Q: What stands out at this site on UPF0235 protein DKM22_03425, from Candidatus Melainabacteria?

A: A valine on a strand offers both a hydrophobic side chain and a backbone available for hydrogen bonding.

Q: Here is the target: MVNFLKETDKGLIIHLKIIPNSSKCDIVFEETFLKVKVTAQPIENKANKNLIEYLAKRLHRAKTSIQIVKGETSKEKTVFIEGMTSKDFIDQLS

And the starting antibody Fv: VH: QVQLVQSGAEVKKPGASVKVSCKASGYTFTDYLMEWVRQAPRQGLEWMGEIEPDDGVARLNQKFKDRVTMTRDTSTSTVYMELSSLRSEDTAVYYCARIVIFTDDDYWGQGTLVTVSS VL: DIVMTQTPLSLSVTPGQPASISCRSSQSELEDILKYFLYWYLHKPGQPPQLLIYEGSKRASGVPDRFSGSGSGTDFTLKISRVEAEDVGVYYCMQDFRTSETFGGGTKVEIK

This is the structural model for those sequences.
């Protein structure tokens, strides 16, 4: 779709910004990034764990197929999801 | 229009500290990371670290370990990089930059020359 | 940490001739996606670094088509099909992956 999704032969790269302490988990498309709201507090390990758990459930993927490849300790993150296409991602969110 | 304007050139003695400022305009300051990169004649470009302007959390290159502090002032949309215990090899041009992944949205300050001489 | 190894350290090129610069990443995981985090910069004295290539092969706006980036896995190449006087400067690869942004050591390009 947009420049924050990159489809590769091995899966999908997603550029996103995490918003902790939200009332519910949610995904919002912004112009240049994906905003992902999580319910966990902004304590590093808890927010990252909640992000991966939410993405796995929302996108019907194993948690082990999801890696944070940039921004482990940042609210601005790049995530890789094995075996996912841009179409899969968009279809799962519609 | 995105613009990053840095403080002026400085001359320092070994052992002193320097604090370089970078004032951002033309975008929502707290939405983007700010990078610090220096260009030293012998070392080329070196990433020094980055700061999240919304909460002030910084991630630093281990090479600079205890000598670098990065801060910001959201009321003036300004980031700061302070380098302490200066050595002659710290003579360099210091840049702030806003780099956005997967785009060519690459914005750099004009650079700040810091000269360390006895 | 990632080490980015550039070769050669310098090039002296006759105007109009091609130039080729290599960059190798020490990253050992997720090699198939490393190119999407690979940048090429040109740094001229008195100017900020100028982005030339992002995502390993995409030219930034305003960059002439004589510049091209390629590569896969851990090995990347910047080519200048015909070097011009304005291309003089130091070229850097940079990889923004995991916990740090790492520049290569640089390649100085001069006109012969």
């Amino acid at each position: 779709m947009v420049n924050f999704l990159k489809e590769t032969d091995k899966g999908l790269i997603i550029h996103l910004k995490i918003i902790p302490n939200s009332s519910k988990c949610d995904i919002v498309f912004e112009e240049t990034f994906l905003k992902v709201k999580v319910t966990a507090q902004p304590i590093e390990n808890k927010a990252n764990k909640n992000l991966i758990e939410y993405l796995a459930k929302r996108l019907h993927r194993a948690k082990t197929s999801i890696q944070i490849v940039k921004g482990e300790t940042s609210k601005e993150k790049t995530v890789f999801i094995e075996g996912m296409t841009s179409k899969d991602f968009i279809d799962q969110l519609s | 229009q995105v613009q990053l304007v840095q403080s002026g050139a400085e001359v320092k003695k070994p052992g002193a500290s320097v604090k370089v400022s970078c004032k951002a305009s033309g975008y929502t300051f707290t939405d983007y990371l700010m990078e610090w990169v220096r260009q030293a004649p012998r070392q080329g470009l070196e990433w020094m670290g980055e700061i999240e302007p919304d909460d002030g959390v910084a991630r630093l290159n281990q090479k600079f370990k205890d000598r670098v502090t990065m801060t910001r002032d959201t009321s003036t949309s300004t980031v700061y990089m302070e380098l302490s215990s200066l050595r002659s090899e710290d003579t360099a041009v210091y840049y702030c930059a806003r780099i956005v992944i997967f785009t060519d949205d690459d914005y750099w300050g004009q650079g700040t020359l810091v000269t360390v001489s006895s | 940490d990632i080490v980015m190894t550039q070769t050669p350290l310098s090039l002296s090129v006759t105007p109009g001739q091609p130039a080729s610069i290599s960059c190798r990443s020490s990253q050992s995981e997720l090699e198939d996606i490393l190119k999407y985090f690979l940048y090429w910069y040109l740094h001229k004295p008195g100017q900020p670094p100028q982005l030339l290539i992002y995502e390993g092969s995409k030219r930034a706006s305003g960059v002439p088509d004589r510049f091209s980036g390629s590569g896969s896995g851990t090995d990347f190449t910047l080519k200048i099909s015909r070097v011009e006087a304005e291309d003089v400067g130091v070229y850097y690869c940079m990889q923004d992956f995991r916990t740090s942004e790492t520049f290569g050591g640089g390649t100085k390009v001069e006109i012969k």

How should I read the results?

A: The structures, and whether binding goes up or down, are computed predictions that no measurement confirms. Numbering is sequential along each chain, and residues without a heavy-chain or light-chain label are the target's.

Q: What comes of heavy-chain Leu33Phe and Glu52Asp with light-chain Ile33Val and Phe37Asp?

A: The heavy-chain originals touch Ser74, Lys75 and Glu76; the light-chain pair covers Thr8, Ile13, Val69, Thr78 and Phe80. Predicted affinity falls sharply. No reliable pose emerges, so a penalty for burying aspartate is only a guess.

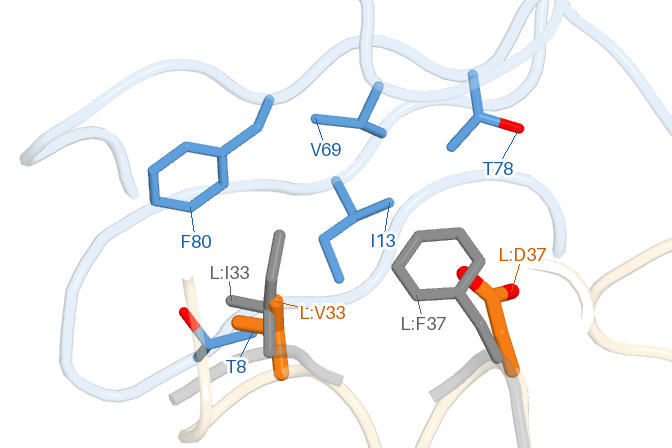
Light-chain Ile33Val and Phe37Asp near Ile13, Val69 and Phe80, with old side chains gray, new ones orange and target residues blue. Dashes in these pictures mark polar contacts in a single prediction; the description keeps to bonds found in a majority of the models.

Q: And heavy-chain Asp54Asn with Arg59Asn?

A: The aspartate forms a salt bridge with Lys75, and the arginine hydrogen-bonds to Thr73 and Ser74. Predicted affinity holds about level, leaving the start as the running best. Both asparagines merely graze the target, suggesting those bonds add little overall.

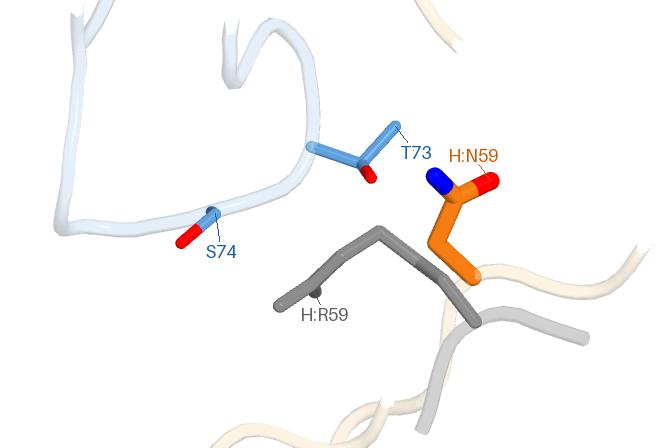
Heavy-chain Arg59Asn beside Thr73 and Ser74.

Q: What about heavy-chain Ile101Leu with light-chain Leu30Trp and Arg98Met?

A: The isoleucine touches His15, and the leucine Gln67, Val69 and Phe80. The arginine bonds to Gln67 and the Ile68 and Val69 backbones. Predicted affinity falls. The new leucine shifts to Thr78, tryptophan keeps the old contacts, and methionine loses the Gln67 and Ile68 bonds, a plausible cost.

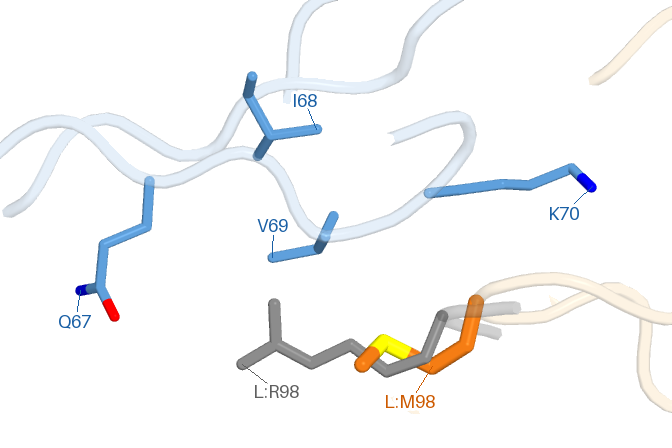
Light-chain Arg98Met beside Gln67, Ile68 and Val69.

Q: Suppose heavy-chain Asp54Asn and Ile101Leu accompany light-chain Arg98Ala?

A: The originals contact Lys75, His15 and Gln67 through Val69, respectively. Again predicted affinity falls. Asparagine disengages, leucine meets Thr78, and alanine retains only the Val69 backbone bond. Heavy-chain Glu52 also loses its hydrogen bonds, so several losses may contribute.

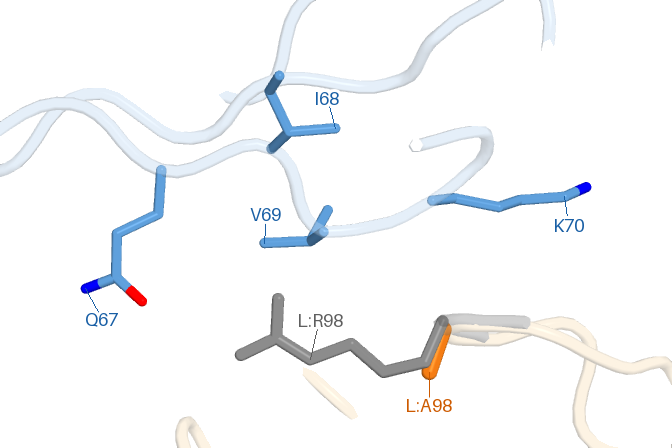
Light-chain Arg98Ala beside Gln67, Ile68 and Val69.

Q: How do light-chain Ile33Val and Tyr36Ala fare?

A: Both originals rest against Thr8 and Ile13, the isoleucine also against Phe80. Predicted affinity falls steeply. Valine keeps those partners while alanine hardly reaches Ile13, which points to the missing ring.

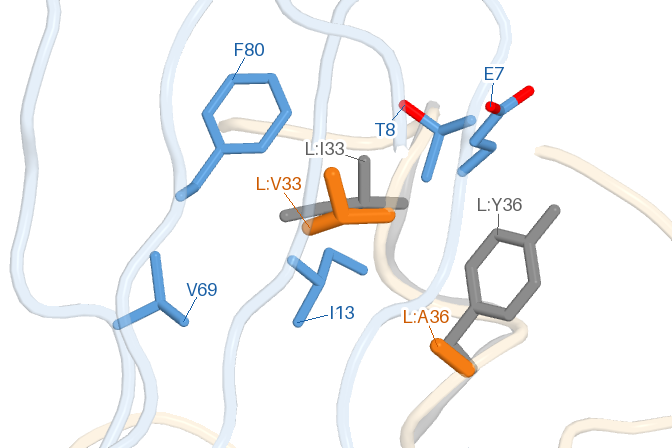
Light-chain Ile33Val and Tyr36Ala near Thr8, Ile13 and Phe80.

Q: And heavy-chain Asp31Gln, Glu52Ser and Phe102Gln?

A: The aspartate's backbone bonds to Lys17, the glutamate bonds to Ser74 and Lys75, and the phenylalanine covers Lys6, Ile13 and His15. There is a fall in predicted affinity. The first two positions largely disengage, and heavy-chain Gln102 bonds to His15, probably a poor trade for hydrophobic packing.

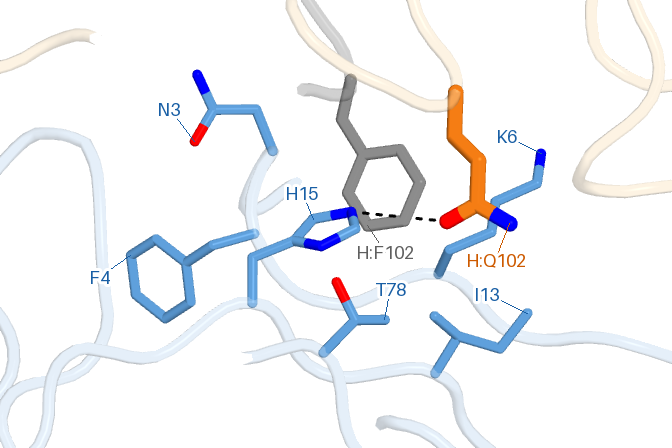
Heavy-chain Phe102Gln near Lys6, Ile13 and His15.

Q: What about heavy-chain Tyr32Glu and Leu33Asn?

A: The tyrosine has no stable contact, and the leucine lies against Glu76. Predicted affinity rises, making this design the running best. Asparagine only brushes Ser74 and Glu76, and glutamate sits near the like-charged Glu76, so the contacts don't explain the gain.

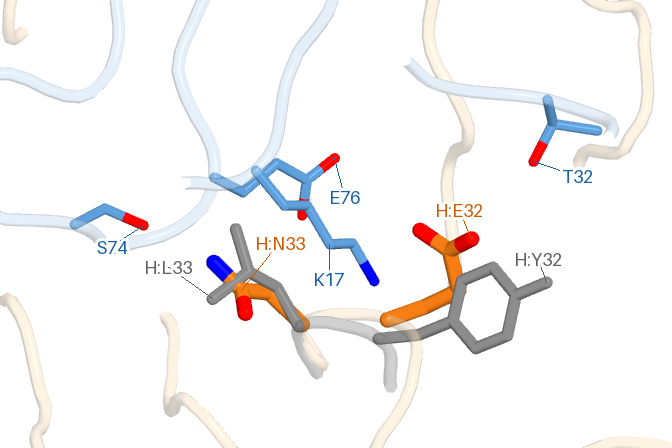
Heavy-chain Tyr32Glu and Leu33Asn near Ser74 and Glu76.

Q: From there, what do heavy-chain Glu32His, Ile101Pro and Asp105Asn do?

A: The glutamate faces Glu76, the isoleucine touches His15, and the aspartate has no lasting partner. Predicted affinity rises, and all three replacements carry forward. Histidine bonds to Thr32 and Glu76, proline keeps His15, and the new asparagine stays unengaged. Heavy-chain Asn33 gains a bond to Ser74. Exchanging repulsion for hydrogen bonds likely helps.

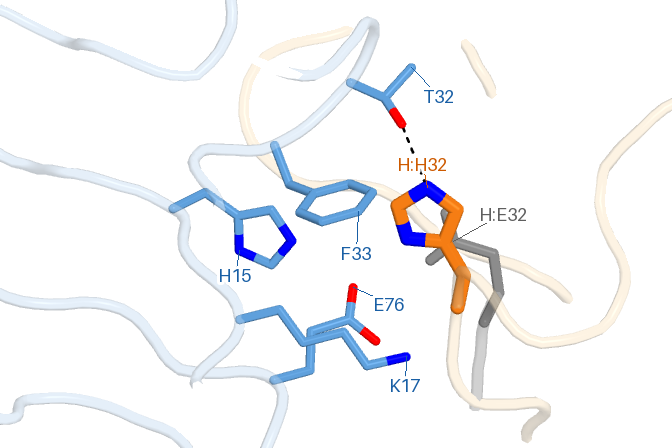
Heavy-chain Glu32His near Thr32 and Glu76.

Q: And heavy-chain Phe102Met with light-chain Leu30Asp and Phe97Ser?

A: The heavy-chain ring covers Phe4, Lys6, Ile13 and His15; the light-chain residues touch Phe80 and Val69, respectively. Predicted affinity falls a long way. Methionine retains the ring's partners, but aspartate and serine make only glancing contact, suggesting that patch prefers nonpolar cover.

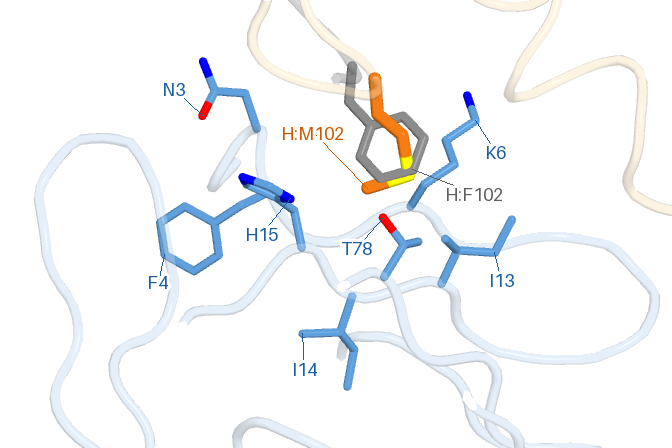
Heavy-chain Phe102Met near Phe4, Ile13 and His15.

Q: How about heavy-chain Thr30Gln with light-chain Tyr36His, Glu55Gln and Arg98Tyr?

A: Threonine's backbone bonds to Lys17, tyrosine covers Lys6, Thr8 and Ile13, glutamate pairs with Lys6, and arginine holds Gln67 through Val69. The fall in predicted affinity is large. Most packing survives, but the Lys6 salt bridge becomes a hydrogen bond and the Gln67 and Ile68 bonds vanish, perhaps jointly explaining it.

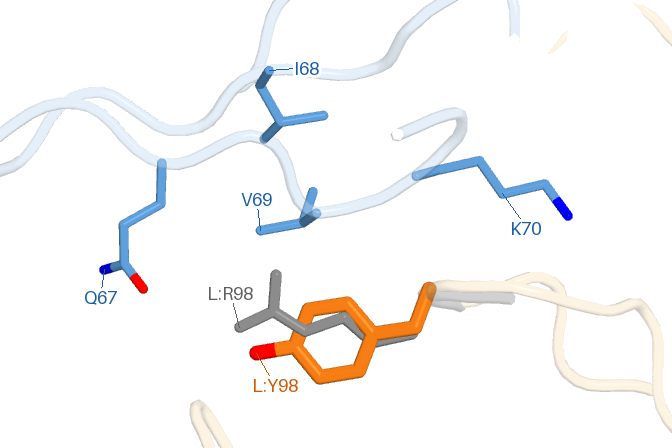
Light-chain Arg98Tyr beside Gln67, Ile68 and Val69.

Q: What of light-chain Tyr36Arg, Glu55Asp, Phe97Met and Arg98Leu?

A: The phenylalanine touches Val69, and the others have the partners just described. Predicted affinity falls sharply. Aspartate keeps the salt bridge and methionine keeps Val69. Likelier culprits are the new arginine's positive charge beside Lys6 and leucine's retaining only the backbone bond.

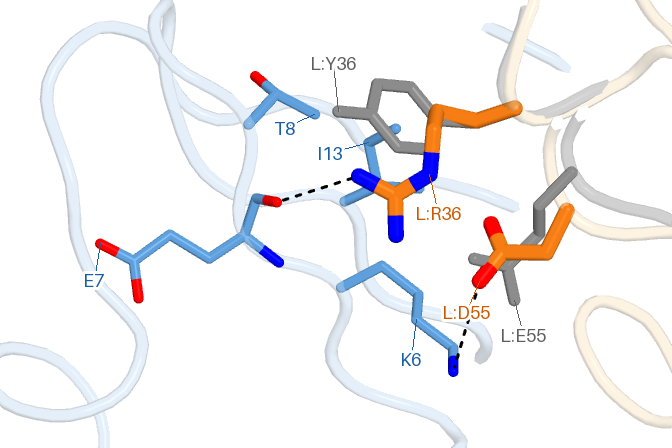
Light-chain Tyr36Arg and Glu55Asp near Lys6, Thr8 and Ile13.

Q: And light-chain Leu30Asn with Asp32His?

A: The leucine touches Phe80 and the aspartate Lys10. Predicted affinity falls. Asparagine bonds to Gln67 and histidine meets Lys10 and Phe80, but light-chain Phe37 and Arg98 stop packing against Val69, which may matter.

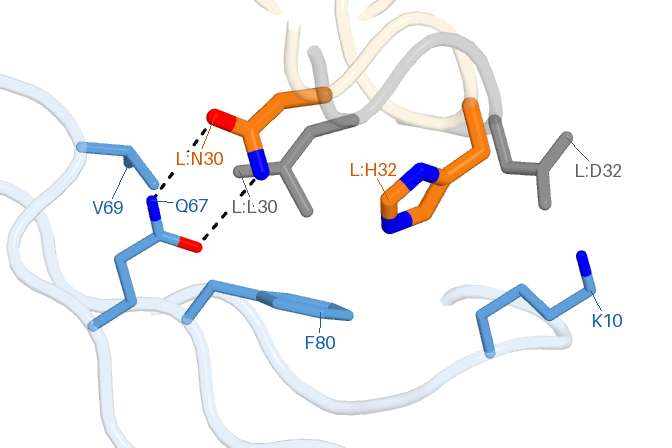
Light-chain Leu30Asn and Asp32His near Lys10, Gln67 and Phe80.

Q: What if heavy-chain His32Tyr, Asn33Leu and Pro101Ile join light-chain Arg98Gln?

A: Histidine bonds to Thr32 and Glu76, asparagine to Ser74 and Glu76, and arginine to Gln67 through Val69; proline touches His15. Predicted affinity falls far below the running best. Isoleucine keeps His15, but tyrosine loses the bond to Glu76, leucine that to Ser74, and glutamine those to Gln67 and Ile68. The losses probably accumulate.

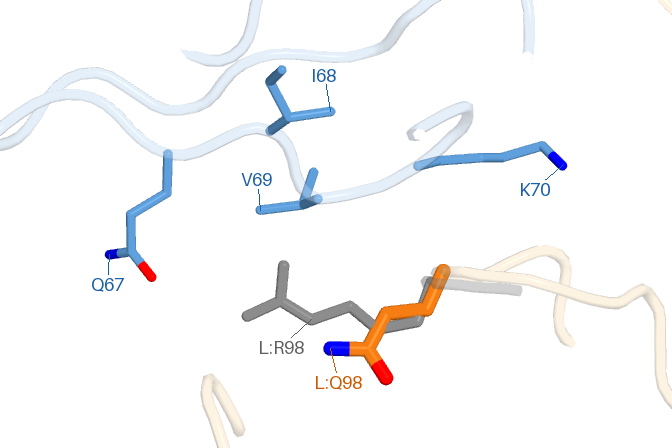
Light-chain Arg98Gln beside Gln67, Ile68 and Val69.

Q: How do heavy-chain Arg59Asn and Phe102Glu fare?

A: The arginine holds Thr73 and Ser74, and the ring covers Phe4, Lys6, Ile13 and His15. This design's predicted affinity falls. Asparagine skims Thr73, and glutamate touches only Asn3 and His15. Since the same arginine replacement appears in an earlier neutral design, ring loss seems the likelier cause.

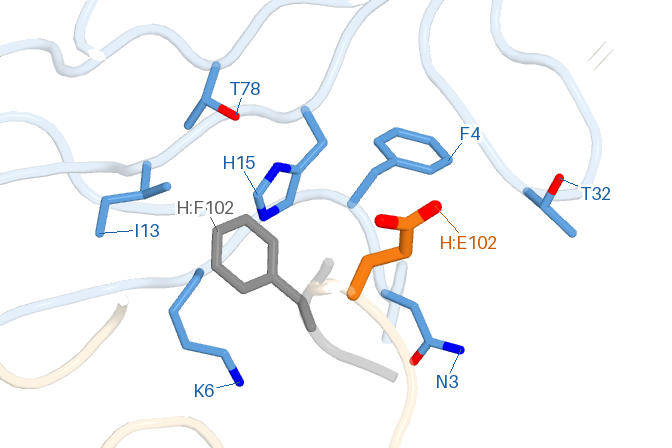
Heavy-chain Phe102Glu near Asn3, Ile13 and His15.

Q: And light-chain Asp32His, Ile33Leu, Phe97Leu and Glu101Leu?

A: Aspartate touches Lys10, isoleucine covers Thr8, Ile13 and Phe80, phenylalanine meets Val69, and glutamate grazes Lys70. Predicted affinity rises, and all four replacements enter the running best. Histidine now touches Phe80, light-chain Leu33 spans Ile13, Val69 and Phe80, light-chain Leu97 keeps Val69, and light-chain Leu101 has no stable partner. A better hydrophobic fit is plausible.

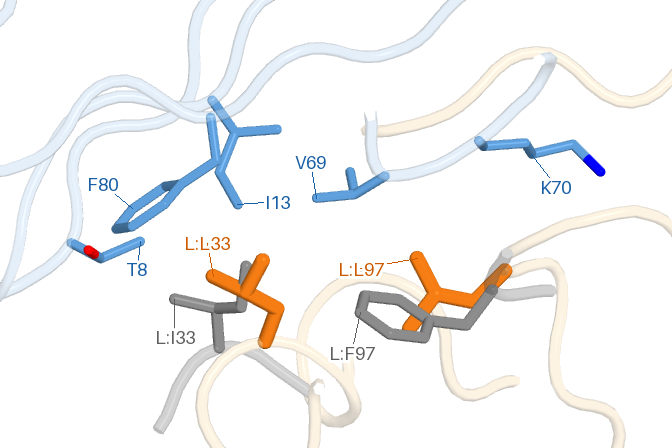
Light-chain Ile33Leu and Phe97Leu near Ile13, Val69 and Phe80.

Q: What about heavy-chain Phe102Met with light-chain Arg98Trp?

A: The ring covers Phe4, Lys6 and Ile13, while the arginine bonds to the Ile68, Val69 and Gly71 backbones. Predicted affinity falls. Methionine keeps the ring's partners, but tryptophan makes no lasting contact and is the likelier cause.

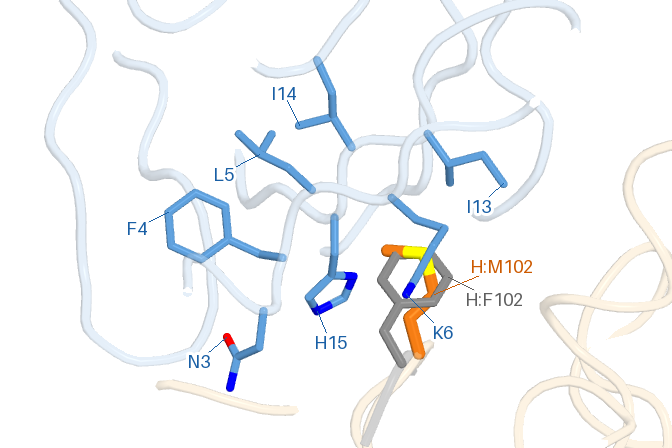
Heavy-chain Phe102Met near Phe4, Lys6 and Ile13.

Q: And heavy-chain Pro101Thr with light-chain Tyr36Gln and Lys58Leu?

A: Proline touches His15, tyrosine covers Lys6, Thr8 and Ile13, and lysine sits near the like-charged Lys6. Predicted affinity falls steeply. Threonine keeps His15 and leucine sheds the repulsion, but glutamine loses Lys6, and heavy-chain His32 releases Thr32 and Glu76. Either loss could contribute.

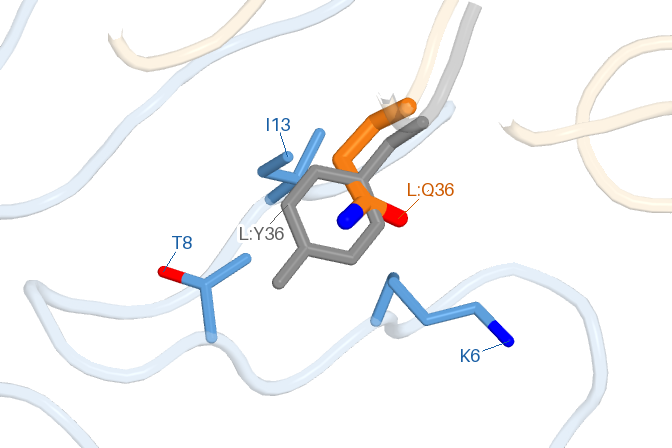
Light-chain Tyr36Gln near Lys6, Thr8 and Ile13.

Q: Which design is best overall?

A: It carries heavy-chain Tyr32His, Leu33Asn, Ile101Pro and Asp105Asn with light-chain Asp32His, Ile33Leu, Phe97Leu and Glu101Leu. Its interface is confidently modelled, and its predicted affinity is far above the start's.

Its sequence is: VH: QVQLVQSGAEVKKPGASVKVSCKASGYTFTDHNMEWVRQAPRQGLEWMGEIEPDDGVARLNQKFKDRVTMTRDTSTSTVYMELSSLRSEDTAVYYCARIVPFTDNDYWGQGTLVTVSS VL: DIVMTQTPLSLSVTPGQPASISCRSSQSELEHLLKYFLYWYLHKPGQPPQLLIYEGSKRASGVPDRFSGSGSGTDFTLKISRVEAEDVGVYYCMQDLRTSLTFGGGTKVEIK

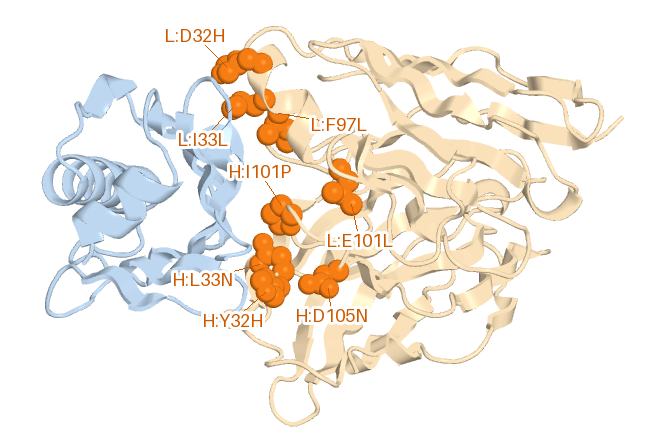
The final complex, with the target pale blue, the binder pale orange and side chains that differ from the start as orange spheres.

Q: What does this target want from a binder?

A: No replacement appears alone, so each preference is an inference. The predictions favor nonpolar cover over Ile13, Val69 and Phe80 from light-chain Leu30, Leu33, Phe37 and Leu97. Near Lys6 they favor the rings of light-chain Tyr36 and heavy-chain Phe102, plus an acid at light-chain position 55. They also favor hydrogen bonding: light-chain Arg98 along the backbone around Val69, and heavy-chain His32 and Asn33 facing Thr32, Ser74 and Glu76.

They disfavor acids or small polar side chains on the hydrophobic patch, and added positive charge beside Lys6. Predicted affinity falls in every design replacing heavy-chain Phe102 or light-chain Arg98, and falls sharply in every design replacing light-chain Tyr36.